# Binder variants against a bacterial TIGR00725 family protein

Target, the TIGR00725 family protein: MAAAEEVGRLVAERGGVIVTGGRFGVMEAASRGAKAADGLTVGFLPAMDPKTANAYVDLVFPTGLGRARNLLTARSCDALIMIGGSCGTLNELTIAYAEARPVVILKGSGGWADRIIPCLQDGKYLDERQTVEISIAETPSAAVEMAFALATDASREAIPDRP

Starting minibinder: MRSLEELLRWIEELSEALGVYIPINFQLDGFPKTEEEREEALRKGKKREEVIRRYVRGEATWEEVLEEFRKHKKFDEKVKDTRFLSIV

A model of the two together, with the target as the first chain:
Amino acid sequence: MAAAEEVGRLVAERGGVIVTGGRFGVMEAASRGAKAADGLTVGFLPAMDPKTANAYVDLVFPTGLGRARNLLTARSCDALIMIGGSCGTLNELTIAYAEARPVVILKGSGGWADRIIPCLQDGKYLDERQTVEISIAETPSAAVEMAFALATDASREAIPDRP
Amino acid sequence: MRSLEELLRWIEELSEALGVYIPINFQLDGFPKTEEEREEALRKGKKREEVIRRYVRGEATWEEVLEEFRKHKKFDEKVKDTRFLSIV
């Protein structure tokens, strides 16, 4: 949770907007960190009730899609930062990877973020398609720096799977 | 996504493609603590959602959207040039 809060703060300090699923845990901590730095926060909720959002989400999208909402969190970003996580976090990782979106994994954050690292092909890819090179960061500061560098790369603005 | 404008447009286009309605709600004015505050927050949210929908349909200008949100400095700062980072 502390790492997620620091990541959220750092993203906001650099002028970025954080996107989460709008609920508890890492999502709430990252949103809280961003708000502490006067940042703007977005949440895609699984439910239709906007009141199920944590208190730190500025723009709430109550989708009613249940776990299918993970498609929206993974597809709305310029880069994705993976912190800890259960199978839902892994689901979002695989969607972002399949769509060639930049991904940064925060090593040492537990959960699937740590478990997936030894599984990466050549330390970089989830499969032989090699759709995007996955970056691994050792600290929240490094994760945010990498994510912004990848998100602002002009060549990535031509990725055909983006709206 | 280079801007909040692009995000909001993408959401509306996605809603049309899927044939579903995805509401847009706002907590920009803080969490309401009284019934009066809750009613005002709902009214503001509906007006903001309406102007965004009209904009995407070509029935309002982007300037009209900005006017509905100008009370919030950080929204204005993010309108044209920002990056979206998903934290998962």

All structures here are computer models, and the binding effects are predicted from them rather than measured.

## Round 1: Leu85

Introduce phenylalanine in place of Leu85, in the binder's C-terminal strand, and predicted binding stays about level. The ring keeps leucine's contacts with target Val11, Ala79, Ala147 and Phe148 and adds Gly16 and Ala151. The pocket seems to tolerate extra bulk without rewarding it, so the starting design remains the incumbent.

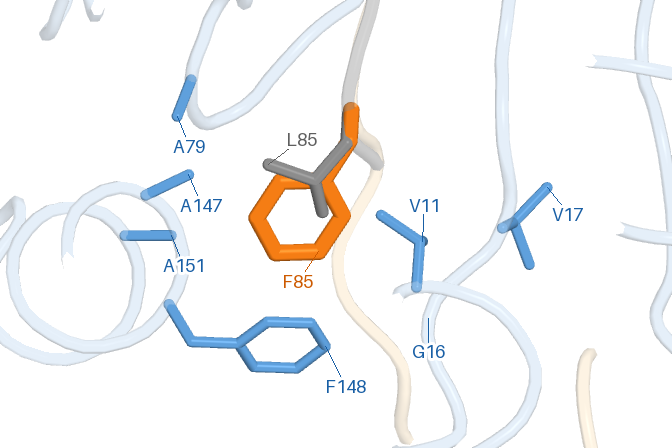
Phenylalanine (orange) in place of Leu85 (gray), with target residues including Val11, Ala79 and Phe148 (blue). Each close-up shows one of several predicted models, with close polar atoms joined by dashes; the text goes by what most predictions agree on, which may be fewer bonds.

## Round 2: Phe84

Lysine in place of Phe84, scored against the target: a predicted loss in affinity. This strand phenylalanine rests against target Val17 and Val19, whereas the variant cannot be placed reliably. A charge probably suits that nonpolar patch poorly.

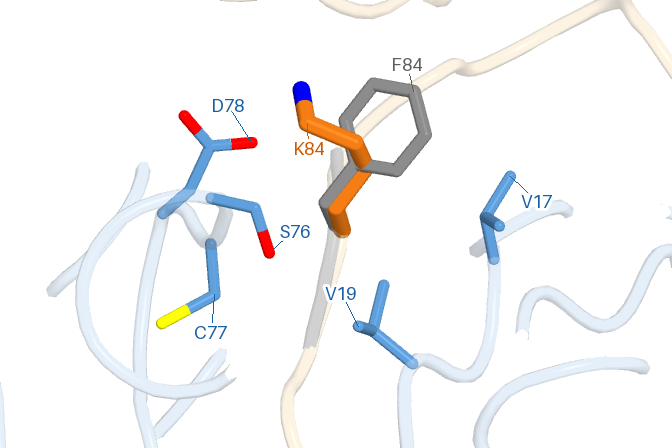
Lysine in place of Phe84, with target Val17, Val19 and Asp78.

## Round 3: Phe26

The variant with arginine in place of Phe26 is annotated as lowering predicted affinity. The loop phenylalanine covers target Leu59; with arginine, the binding mode is uncertain. Losing a hydrophobic partner for Leu59 is a plausible cause.

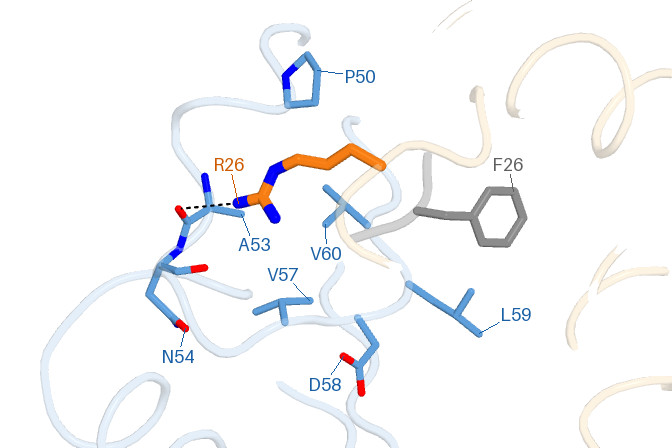
Arginine in place of Phe26, with target Asp58, Leu59 and Val60.

## Round 4: Gln27

In this binder, leucine in place of Gln27 greatly impairs modelled binding. The loop glutamine touches target Val60 and hydrogen-bonds to the Val57 backbone. Leucine's side chain cannot make that bond, but without a dependable model of the variant, the explanation stays tentative.

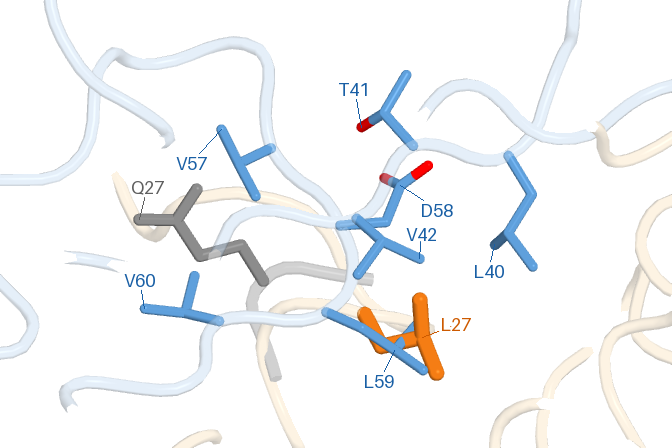
Leucine in place of Gln27, overlaid on the earlier pose, with target Val57, Asp58 and Val60.

## Round 5: Arg38

The swap is tryptophan in place of Arg38; predicted verdict, beneficial. The arginine, in helix 2, has no lasting target contact, while tryptophan lies against target Pro50 and Lys51, whose hydrocarbon portions likely suit its broad ring. Binder Glu35 also gains a salt bridge to target Lys51, and binder Phe31 reaches target Asn54. This becomes the incumbent.

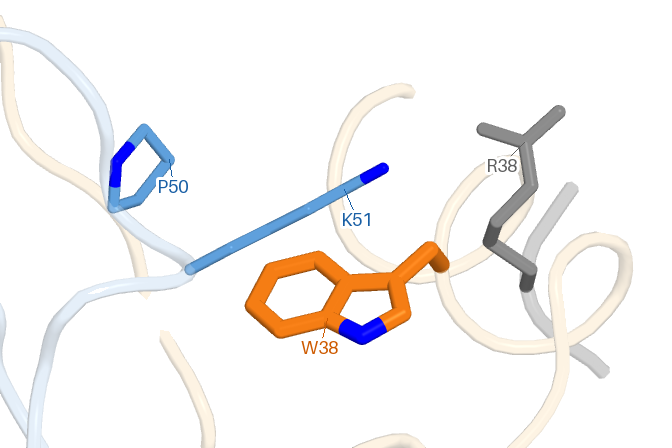
Tryptophan in place of Arg38, with target Pro50 and Lys51.

## Round 6: Ile11 and Ser86

Introduce valine in place of Ile11 and tyrosine in place of Ser86, and predicted binding declines. In helix 1, valine still meets target Phe44 and Phe61. On the strand, tyrosine adds contacts with target Val19, Thr20 and Glu92, but neighbouring binder Leu85 loses target Ala147. Crowding is possible, though neither swap is tested alone.

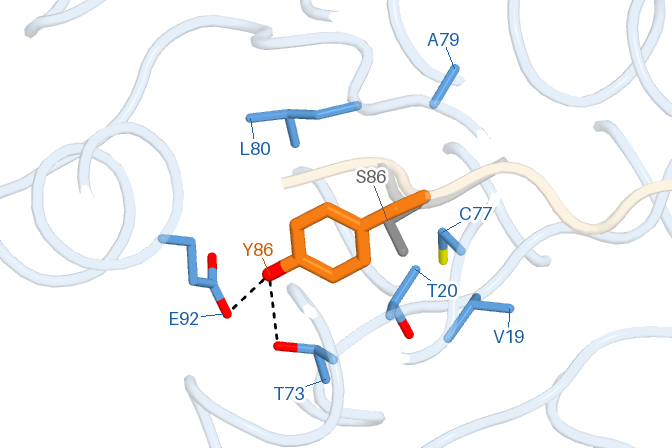
Tyrosine in place of Ser86, with target Thr73, Leu80 and Glu92.

## Round 7: Asp76

Leucine in place of Asp76, scored against the target: a large gain in predicted affinity. Neither residue holds a target contact from this helix 4 position, so direct interactions do not explain it. Leucine favors helices more than aspartate does and may steady the binder's fold. Elsewhere, binder Leu7 and Leu14 pick up target Phe61 and Leu72, respectively. The swap is carried forward.

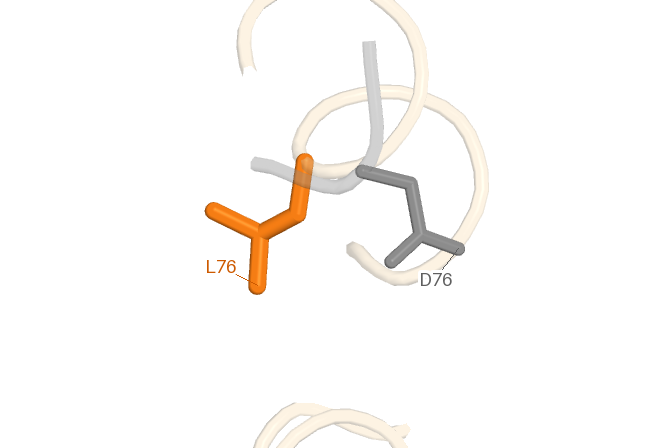
Leucine in place of Asp76, with no target residue near enough to show.

## Round 8: Asn25

The variant with valine in place of Asn25 is annotated as affinity-lowering in the prediction. Valine preserves the loop's backbone hydrogen bond to target Val60 and adds contacts with Pro50 and Pro62, which leaves the loss unexplained. Perhaps a β-branched side chain fits this loop's shape less well.

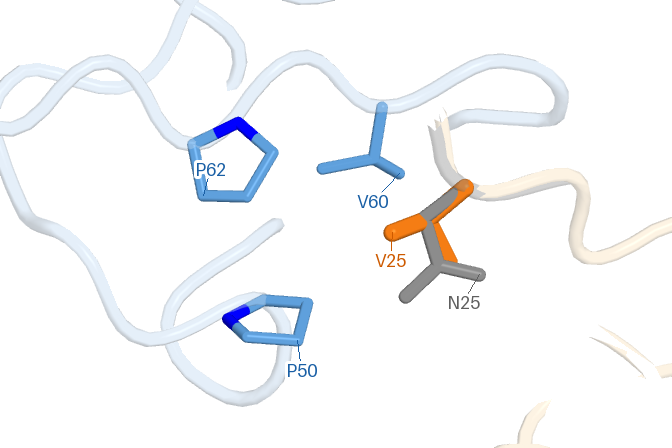
Valine in place of Asn25, with target Pro50, Val60 and Pro62.

## Round 9: Val20 and Val79

Introduced together, isoleucine in place of Val20 and tyrosine in place of Val79 improve modelled binding. The loop isoleucine only grazes target Leu65. In helix 4, tyrosine keeps valine's contact with target Leu40, hydrogen-bonds to that residue's backbone and reaches Val17. Its ring and hydroxyl seem suited to this mixed surface, but the gain belongs to the pair. Both join the incumbent.

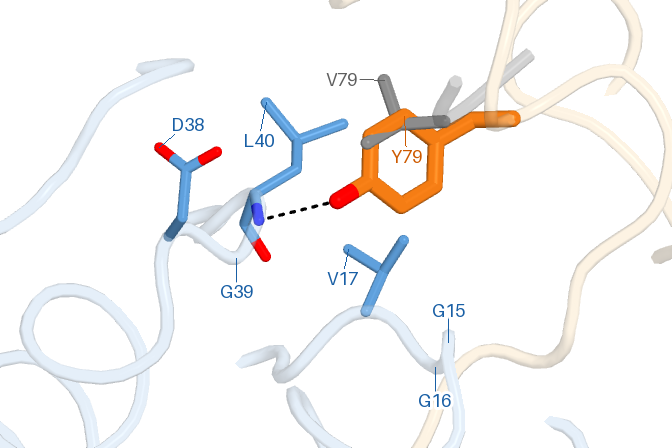
Tyrosine in place of Val79, with target Val17, Asp38 and Leu40.

## Round 10: Asn25 and Trp38

The swaps are isoleucine in place of Asn25 and tyrosine in place of Trp38; predicted verdict, strongly detrimental. Isoleucine reproduces asparagine's contacts. Tyrosine holds target Lys51 but gives up Pro50, and binder Phe31 loses target Asn54. The smaller ring and the branched loop residue may both contribute.

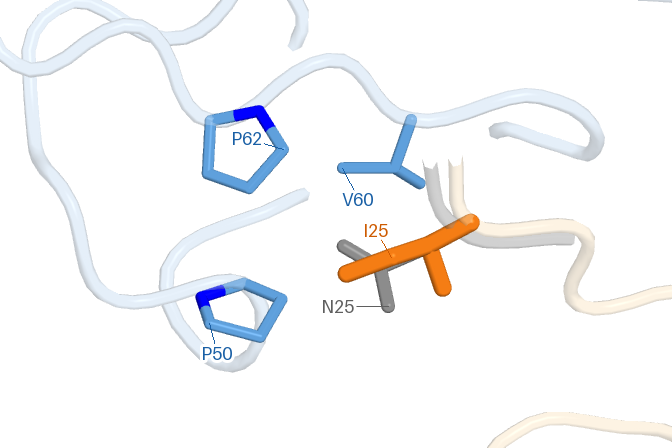
Isoleucine in place of Asn25, with target Pro50, Val60 and Pro62.

## Round 11: Leu76

Introduce serine in place of Leu76 and what you get is a steep decline in predicted binding. The incumbent's leucine just brushes target Leu40, and serine makes no lasting contact. Since aspartate also fares poorly here, helix stability or packing within the binder probably matters more than that glancing touch.

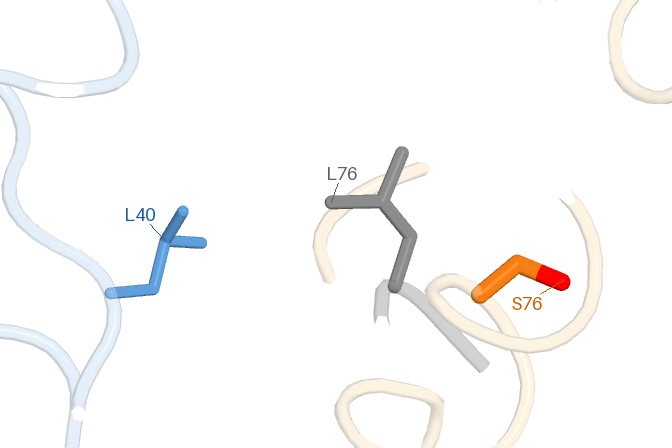
Serine in place of Leu76, with target Leu40.

## Round 12: Ile87 and Val88

Tyrosine in place of Ile87 with leucine in place of Val88, scored against the target: a loss in computed affinity. Tyrosine leaves the pocket formed by target Ile18, Ala30, Ile81 and Ile83 for Thr20 and Met27. Leucine loses target Met82, Thr89 and the backbone bond to Ile83. Together, the larger residues appear to unseat the strand's tip.

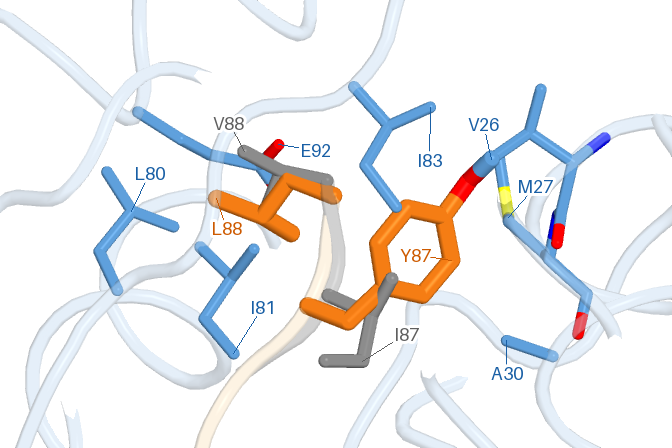
Tyrosine in place of Ile87 and leucine in place of Val88, with target Met27, Ala30, Leu80 and Ile83.

## Round 13: Ile87 and Val88

The variant with leucine in place of Ile87 and histidine in place of Val88 is annotated as lowering predicted affinity. Leucine occupies the pocket around target Val11 and Phe148, previously filled by binder Leu85. Histidine takes binder Ser86's site and hydrogen-bonds to target Glu92. The strand apparently slips by two residues, giving up its original end contacts.

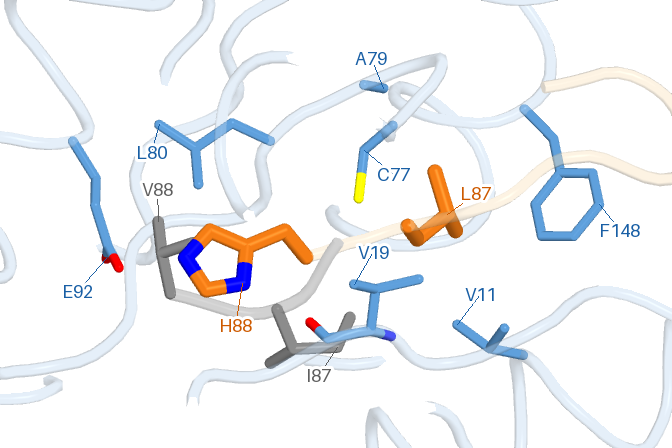
Leucine in place of Ile87 and histidine in place of Val88, with the old binder overlaid on the new pose near target Val11, Glu92 and Phe148.

## Round 14: Ile24 and Asn25

In this binder, leucine in place of Ile24 and valine in place of Asn25 impair predicted binding. Leucine keeps target Phe61 and adds Leu59, while valine loses target Pro62 and nearby binder Pro23 loses target Met48. The valine swap is unfavorable alone in round 8, so leucine's own effect is unclear.

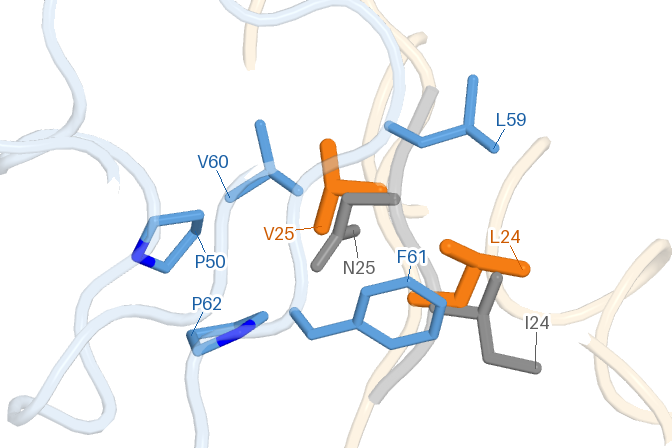
Leucine in place of Ile24 and valine in place of Asn25, with target Pro50, Leu59 and Phe61.

## Round 15: Leu4 and Tyr21

The swaps are histidine in place of Leu4 and phenylalanine in place of Tyr21; predicted verdict, highly detrimental. Histidine, in helix 1, loses faint contacts with target Leu40 and Leu59, and the loop phenylalanine loses one with Met48. Binder Leu7 also parts from target Val42. These modest changes do not fully explain so large a drop.

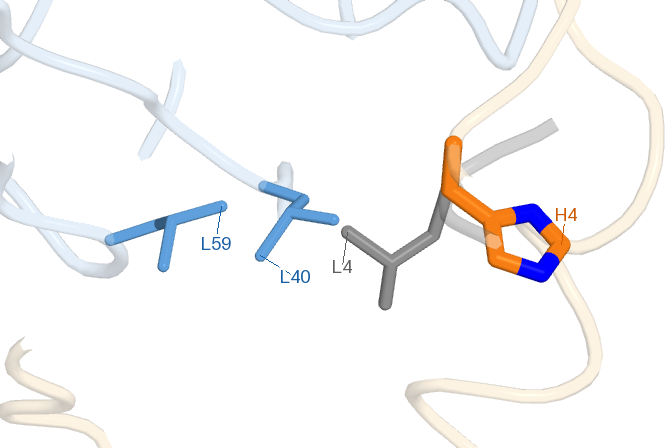
Histidine in place of Leu4, with target Leu40 and Leu59.

## Round 16: Met1 and Leu7

Introduce serine in place of both Met1 and Leu7, and modelled binding falls sharply. The N-terminal methionine sits against target Ser76, and the helix 1 leucine against Val42. Neither serine keeps those contacts, although binder Arg2 moves onto target Ser76. Lost hydrophobic surface is a likely cause, with each swap's share unresolved.

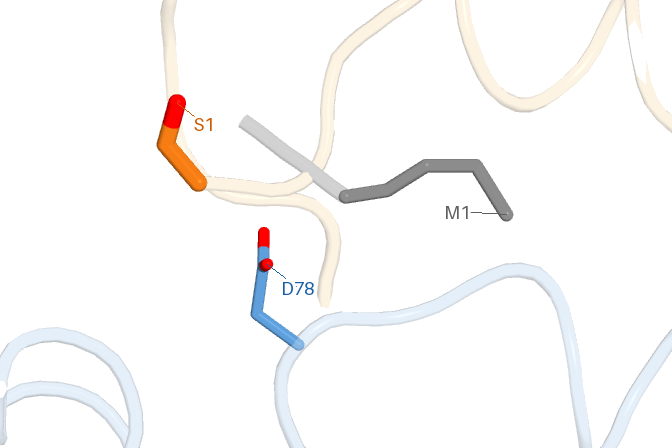
Serine in place of Met1, with the old binder overlaid on the new pose near target Asp78.

## What the predictions favor

The best design carries tryptophan in place of Arg38, leucine in place of Asp76, isoleucine in place of Val20 and tyrosine in place of Val79. Its predicted binding is far better than the starting design's, and its interface is modelled with confidence.

Final minibinder: MRSLEELLRWIEELSEALGIYIPINFQLDGFPKTEEEWEEALRKGKKREEVIRRYVRGEATWEEVLEEFRKHKKFLEKYKDTRFLSIV

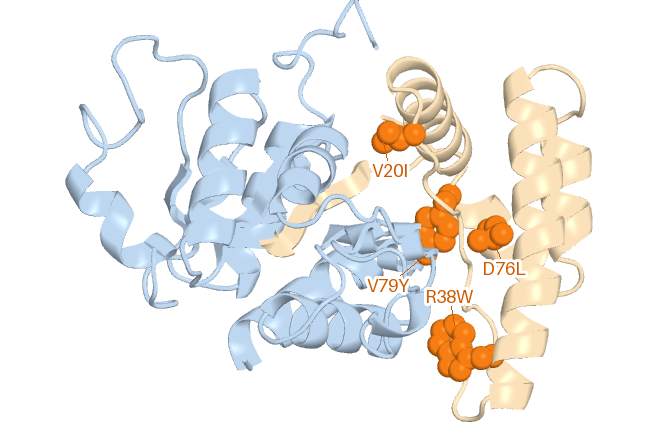
The final complex, with the target pale blue, the binder pale orange and side chains that differ from the start as orange spheres.

The predictions favor a binder strand, residues 83 to 88, that pairs with target strands on both sides. It does best with hydrophobic Phe84, leucine or phenylalanine at 85, small Ser86 and β-branched Ile87 and Val88, although the last three are tested only in paired swaps.

In the binder's loop, Asn25 and aromatic Phe26 are preferred, as is Gln27 over leucine, even though its bond to target Val57 is absent from the final model. Binder helix 1 supplies nonpolar contacts around target Val42 and Phe61, while binder Trp38 covers target Pro50 and Lys51. Helix 4 benefits from Leu76, probably through the fold, and Tyr79 is favored in combination with Ile20.

The models argue against positive charge at binder positions 26 and 84, β-branching at 25, short polar residues at 76, extra bulk at 86 to 88, and polar replacements for the N-terminal hydrophobic residues. Added contacts alone do not ensure better predicted binding.